A phenylalanine juts from a helix of our target, an HK97 gp10 family phage protein from Acinetobacter. The starting 67-residue minibinder sets two helices against it, while a short binder strand pairs with a target strand. Every structure and binding effect here is predicted by computer, not measured.

Target: MSWKGYKPTQFALDVIEESEEHVKKIAGVGLQSVVAGSPVMDGAYRGNHRISINEEDHTFDENIKDLGGQSTIAKESAKIVRFKLGDKLYIQNNAPYAIRLENGWSDQAPNGVYSIAFMNMRNVK

Starting binder: MSLREKFEELLKENPSREEVLEFFREMLREIFSPRRPGSGIVIEPPDDPETIIELIEEAAEEFEKAQ

Here is the predicted structure of the unmutated complex.
Amino acid sequence: MSWKGYKPTQFALDVIEESEEHVKKIAGVGLQSVVAGSPVMDGAYRGNHRISINEEDHTFDENIKDLGGQSTIAKESAKIVRFKLGDKLYIQNNAPYAIRLENGWSDQAPNGVYSIAFMNMRNVK
Amino acid sequence: MSLREKFEELLKENPSREEVLEFFREMLREIFSPRRPGSGIVIEPPDDPETIIELIEEAAEEFEKAQ
Repeated sequence: MSWKGYKPTQFALDVIEESEEHVKKIAGVGLQSVVAGSPVMDGAYRGNHRISINEEDHTFDENIKDLGGQSTIAKESAKIVRFKLGDKLYIQNNAPYAIRLENGWSDQAPNGVYSIAFMNMRNVK
Repeated sequence: MSLREKFEELLKENPSREEVLEFFREMLREIFSPRRPGSGIVIEPPDDPETIIELIEEAAEEFEKAQ
């Protein structure tokens, strides 16, 4: 009930709500994929995946470490809940070595991290 | 071809309500598919979302008239 003071028809509501849930599902797959595909170094890379809405999060904090990835998934998944159709949703990792990892520098991710996540996201039904 | 042009072509075929719903589902899933403009991943509309919403509301009006 927030569109320019209109109450949208049930048809329009169904389409928009379904599309928002689909994007949230895609974003969740992306987040899970980048965390699961991260090389297990000291946990800083895995701890620095960021979901952001409408404004990119360019931060990197080497002191945030998450060897298992569970804390990162929990924290960043909560941001996905706020997505609305029309928002920009970003998934990124700003570690200074992120591009090297994406190019296969680590044997743990020979095909990159975000490249694999992207493929998984495009396959969501 | 624009979303509006594709919708206008669909209307020429006298679509059912379900066919119009499926048209919008498919188009919105394509429009909001993930992209990689750089090293990260983004999901963003290519156009103003209000234009997309207006087209959906126009479709709803067409089906209210058809009752």

Each variant is built on the incumbent, the best design so far, and judged against it. Swaps are always in the binder, and the residues they touch are the target's.

Is the variant with L21A, L28Q, R29Q and E64Q worth making for tighter predicted binding? Leu21 rests on Phe11, Leu28 on Ser19 and Arg29 on His22, while Glu64 grazes Thr9. No, it is predicted to bind worse. Gln28 hydrogen-bonds to Ser19 and Gln64 meets Pro8, but Gln29 leaves His22 and Ala21 loses Phe11. Uncovering those rings may outweigh the gains.

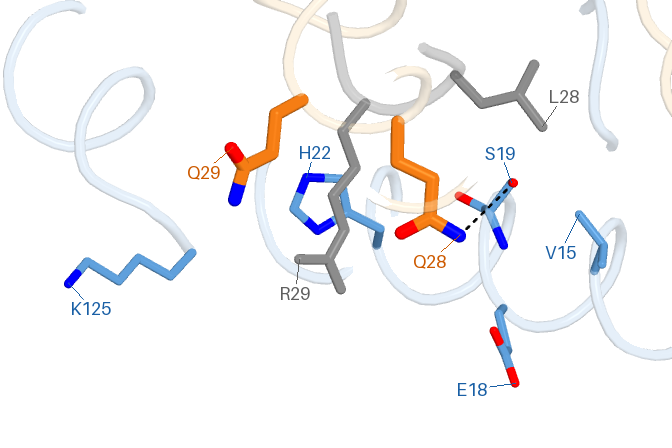
L28Q and R29Q near the target's Ser19, His22 and Lys125, with old side chains gray, new ones orange and target residues blue. These views use one predicted model apiece and draw its polar contacts as dashes; the text goes by what most predictions agree on, which may be fewer bonds.

Might I41W with I43Y be expected to bind more poorly? Both sit on the binder's strand, Ile41 against Tyr114, Ala117, Phe118 and Met121, and Ile43 against Val23 and Ile26. Yes, poorer binding is expected. The backbone pairing with Leu89 and Ile91 survives, but packing on Ala117, Met121 and Ile26 goes. The rings probably fit this hydrophobic surface less snugly.

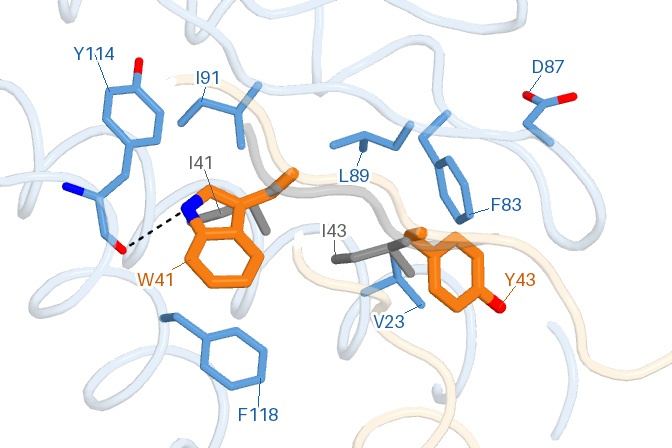
I41W and I43Y among the target's Val23, Leu89, Ile91 and Phe118.

Do R25I and I56M make a better or a worse binder? Arg25, in the second helix, forms a salt bridge with Glu18; Ile56, in the third, touches Phe11, Ala12 and Val15. A better one, by prediction, and it becomes the incumbent. Ile25 covers Val15, Met56 trades Phe11 for Trp3, and the binder's Arg29 takes over the salt bridge. The pair seems to add hydrophobic burial while keeping Glu18 partnered.

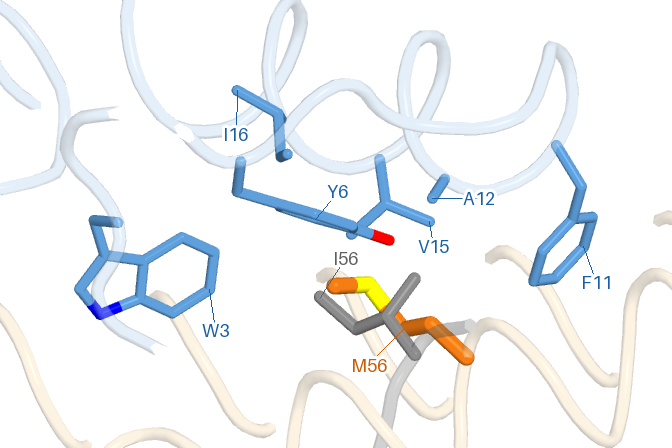
I56M beside the target's Trp3, Phe11, Ala12 and Val15.

What is the verdict on R17W, R29S, R35Y and P45H: tighter, looser or the same? Arg17 and Arg29 pair with Asp14 and Glu18, Arg35 brushes Phe118, and Pro45 lies on Gly86 and Lys88. Far looser, as modelled. No reliable pose emerges, so we cannot read new contacts or single out a swap.

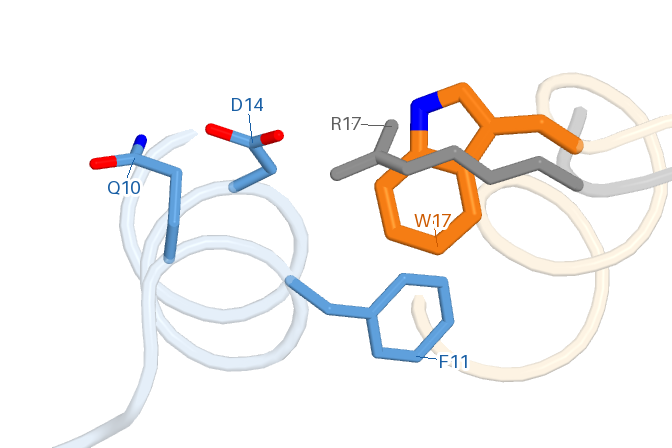
R17W laid onto the earlier pose, near the target's Phe11 and Asp14.

Which way does predicted affinity move with G40I? Gly40, in the loop before the binder's strand, only skims Ile91 and Tyr114. Downward, in the model. Ile40 reaches Tyr90 and Gln92, while the binder's Val42 and Glu44 lose their packing and salt bridge with Lys88. Perhaps this loop needs glycine's flexibility.

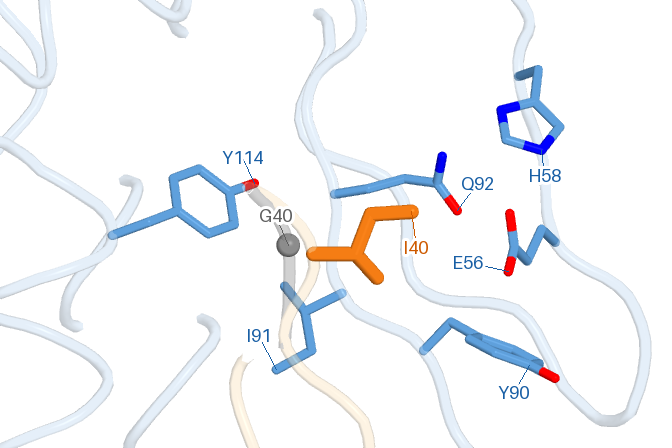
G40I beside the target's Tyr90 and Gln92.

Is V42A bad news for binding? Val42, on the strand, lies against Lys88 and Tyr90. Yes, the predicted loss is large. Ala42 keeps only Tyr90, and the binder's Glu44 trades its Lys88 salt bridge for a hydrogen bond to Tyr90. Branched valine favors strands more than alanine does, so the strand itself may suffer.

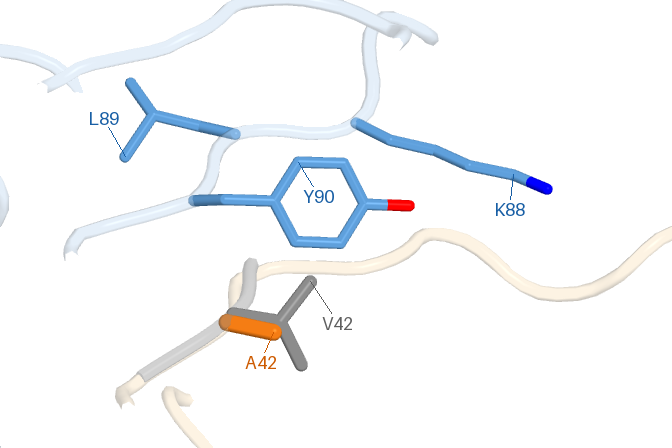
V42A near the target's Lys88 and Tyr90.

Is L28H with G40I worth synthesizing? Leu28 touches Ser19, and Gly40 has only its glancing contacts. No, it is expected to bind far worse. The binder shifts, putting His28 on Leu85 and Ile40 on Glu56, Tyr90 and Gln92. G40I already carries a predicted cost, and we have not seen histidine without it.

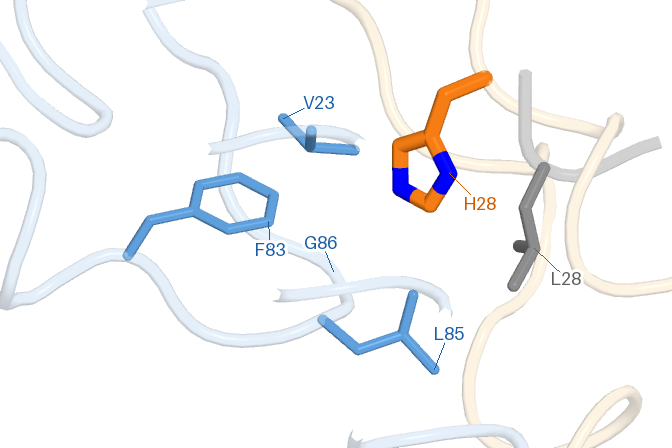
L28H near the target's Leu85, with the old binder laid onto the new pose.

Should we expect R36Q to weaken binding? From its loop, Arg36 forms a salt bridge with Glu102, hydrogen-bonds to Ser115 and leans on Tyr114 and Phe118. No, predicted binding is similar, and the incumbent stays. Gln36 retains only Phe118. The lost polar contacts may barely repay the cost of shedding water.

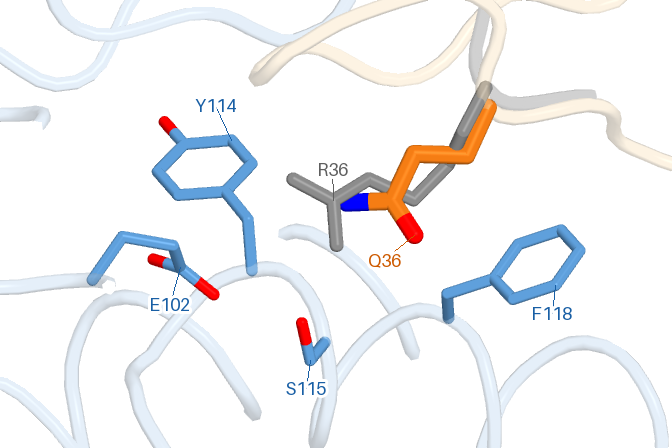
R36Q near the target's Glu102, Tyr114, Ser115 and Phe118.

Do F32Y and P45I improve the binder or worsen it? Phe32, late in the second helix, sits on Val23 and Leu85, and Pro45 on Gly86 and Lys88. They worsen it greatly, by prediction. Tyr32 adds hydrogen bonds to the backbone of Gly86 and Asp87, and Ile45 moves to Trp3. The contacts do not explain the drop, though losing proline may slacken the loop.

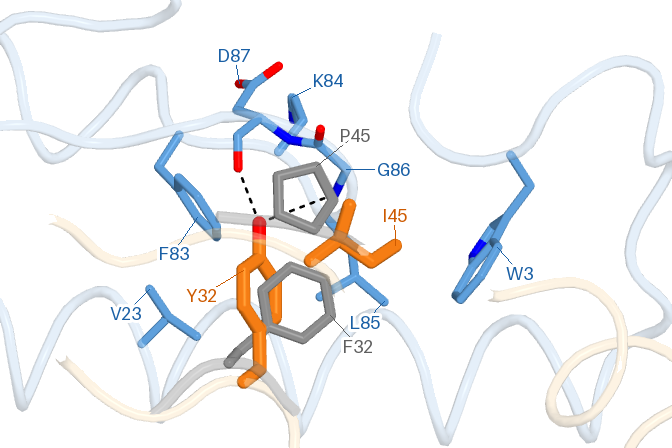
F32Y and P45I near the target's Trp3, Val23, Leu85 and Gly86.

Tighter, looser or the same with L11M, L28H, R29K and F63M? Leu11 has no lasting target contact, Leu28 touches Ser19, Arg29 engages Glu18 and His22, and Phe63 meets Phe11. Tighter, as computed, so all four swaps pass to a new incumbent. Met11 stays off the interface, His28 spans Val15 and Ser19, Lys29 keeps His22, and Met63 keeps Phe11. The binder's Phe32 gains Trp3, while the Glu18 and Lys88 salt bridges disappear. Better packing may be responsible, but no single swap can claim it.

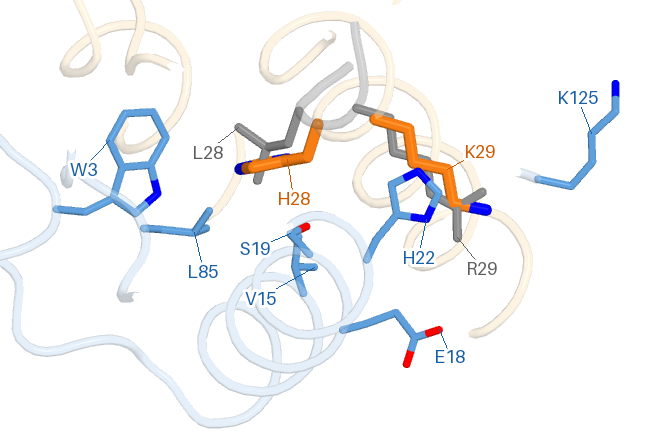
L28H and R29K near the target's Val15, Glu18, Ser19 and His22.

Where does computed affinity go with E57L? Glu57, in the third helix, lies against Tyr6. Sharply downward, in the model. Leu57 finds no stable partner, the pose moves, and the binder's Phe32 and Pro46 lose Trp3. Glutamate may help seat this helix beside the target's N-terminal loop.

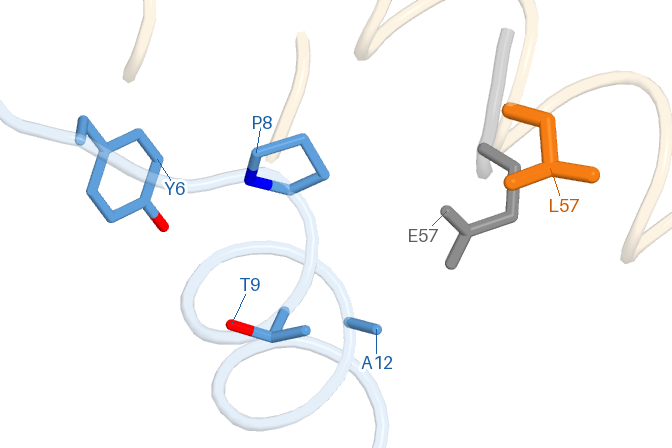
E57L near the target's Tyr6 and Pro8.

Are G40R, P49M, I52V and A59G bad news? Gly40 skims Ile91 and Tyr114, Pro49 and Ile52 touch Trp3, and Ala59 brushes Phe11. Yes, predicted binding falls a long way. Arg40 gains a salt bridge with Glu56, but positions 49 and 52 release Trp3, and Gly59 touches nothing steadily. Lost packing, a filled position 40 and a glycine within a helix could all contribute.

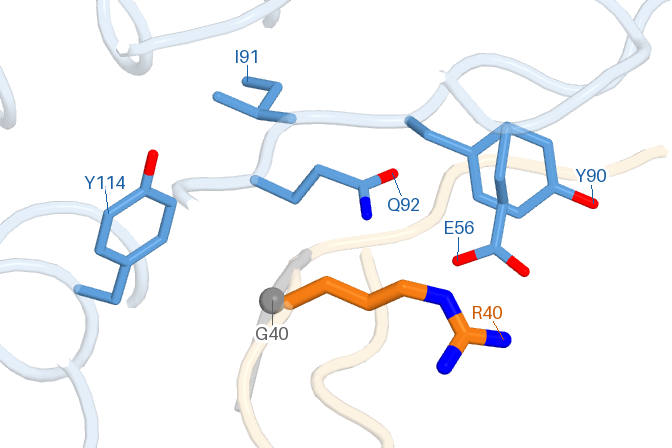
G40R beside the target's Glu56, Tyr90 and Gln92.

Would S33A, P34E, P49A and A59E be worth making? Ser33 grazes Arg122, and the loop's Pro34 nestles among Ile26, Phe118, Met121 and Arg122; Pro49 touches Trp3, and Ala59 brushes Phe11. No, far weaker binding is predicted. The binder slides, Ala33 just reaches Phe118, and the other new residues make no lasting contact. A charge probably suits Pro34's largely oily niche poorly.

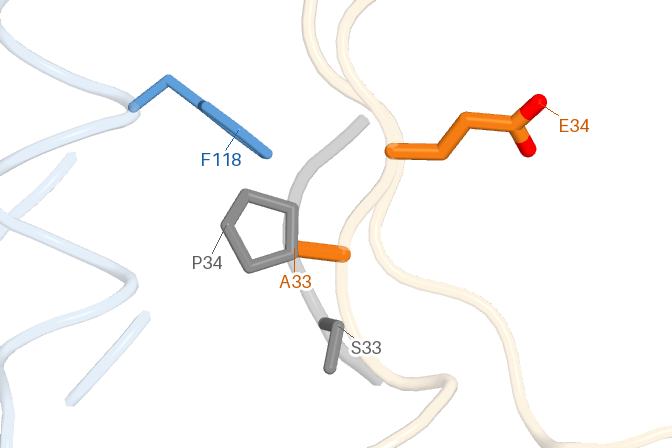
P34E and S33A near the target's Phe118, with the old binder laid onto the new pose.

Is the variant with F24S, I25V, F32I and E57I predicted to bind more poorly? Phe24 covers Phe11 and Val15, Ile25 touches Val15 and Glu18, Phe32 contacts Trp3, Val23 and Leu85, and Glu57 meets Tyr6. Yes, much poorer binding is expected. In a shifted pose, Ser24 loses Phe11, Val25 loses Val15, Ile32 keeps only Val23, and Ile57 leaves Tyr6. Smaller side chains likely underfill the hydrophobic face, though replacing Glu57 could be enough.

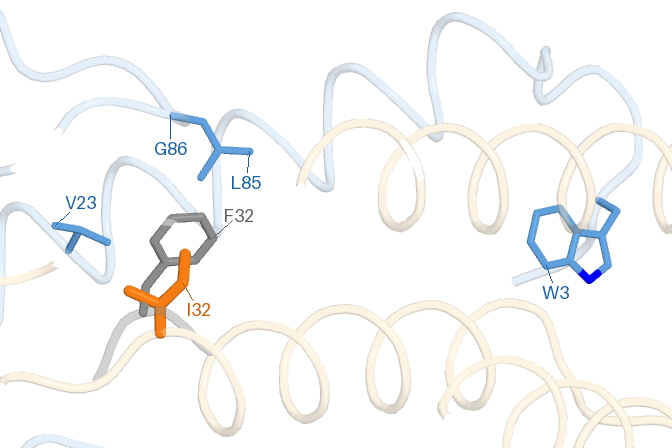
F32I near the target's Trp3, Val23 and Leu85.

Does L21Q give a better or a worse binder? Leu21 lies on Phe11, Asp14 and Val15. A better one, by prediction, and it takes over as incumbent. Gln21 still packs on Phe11 and Val15 and adds a hydrogen bond to Phe11's backbone, while the binder's His28 gains one to Ser19. Glutamine seems long enough to keep packing that alanine lost, with a polar tip that leucine lacks.

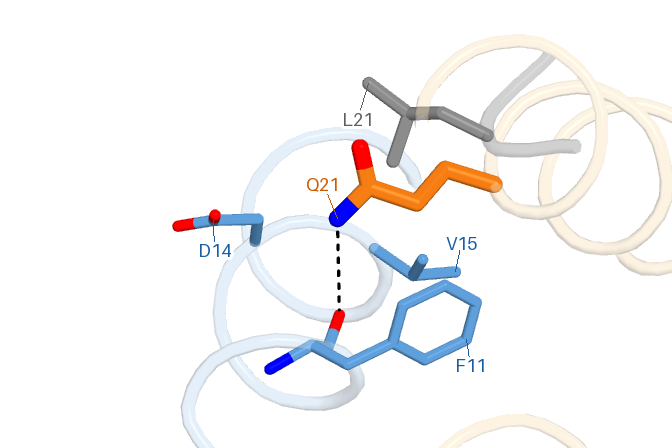
L21Q beside the target's Phe11, Asp14 and Val15.

What is the verdict on F32L, I41V, I52V and E57A? Phe32 touches Trp3 and Leu85, Ile41 fills its site by Tyr114 and Phe118, Ile52 meets Tyr6, and Glu57 now lies on Lys7. Much looser, as predicted. Leu32 touches only Val23, Val41 loses Tyr114 and Ala117, and Val52 and Ala57 lose their partners. Every side chain shrinks, which probably leaves gaps.

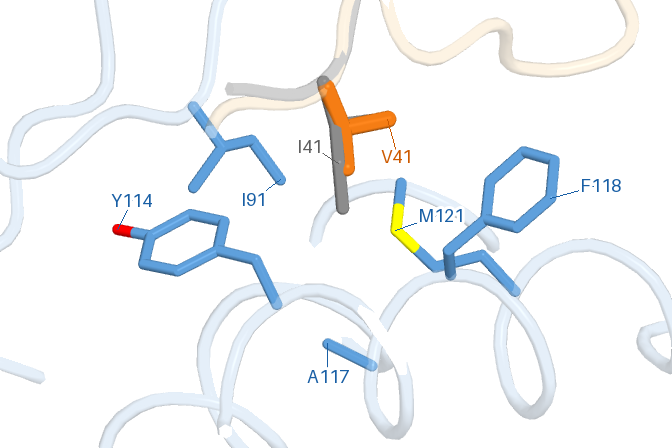
I41V among the target's Tyr114, Ala117, Phe118 and Met121.

In which direction do V20L and E57M move the modelled affinity? Val20 rests on Phe11, and Glu57 on Lys7. Steeply downward, as computed. Leu20 adds Trp3 and Met57 moves to Pro8 and Thr9, but the binder's Gln21 and His28 lose hydrogen bonds to Phe11 and Tyr6. Losing glutamate may again unseat the binder, although Leu20 could share the blame.

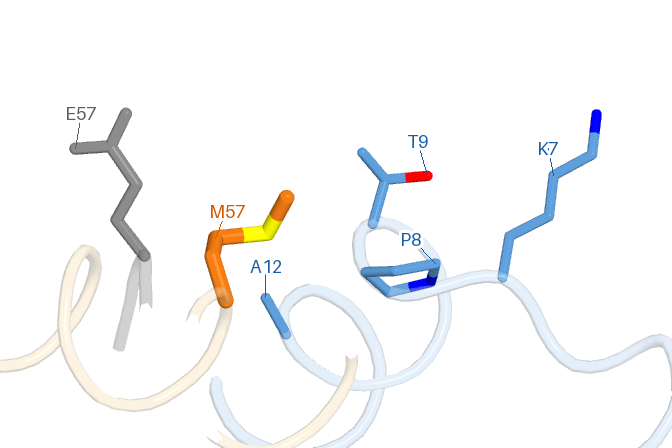
E57M near the target's Lys7, Pro8 and Thr9.

The best design overall carries L11M, L21Q, R25I, L28H, R29K, I56M and F63M. It is predicted to bind far better than the start, with a confidently modelled interface.

Final binder: MSLREKFEELMKENPSREEVQEFFIEMHKEIFSPRRPGSGIVIEPPDDPETIIELMEEAAEEMEKAQ

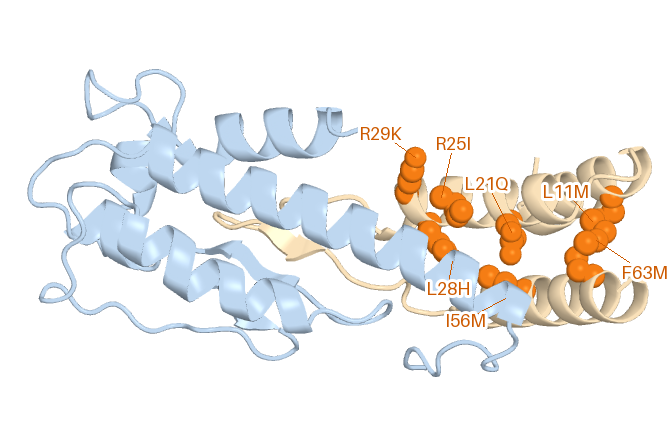
The final complex, with the target pale blue, the binder pale orange and side chains changed from the start as orange spheres.

So what does this target want? The predictions favor hydrophobic cover for its Phe11 and Val15, supplied by the binder's Val20, Phe24, Ile25, Met56 and Met63, with Gln21 and His28 both packing and hydrogen-bonding. They favor keeping the binder's Phe32, Pro45, Pro49 and Ile52 around the target's Trp3 and Tyr6, and its Pro34 against Phe118 and Met121, though these were changed only in groups. The binder's strand does best with branched aliphatic residues at 41 to 43, pairing with the target's Leu89 and Ile91.

In the binder, the predictions discourage bulk at Gly40, alanine at Val42, large rings at 41 and 43, and nonpolar replacements for Glu57. Extra contacts alone promise little, and the salt bridges to the target's Glu18, Lys88 and Glu102 appear expendable.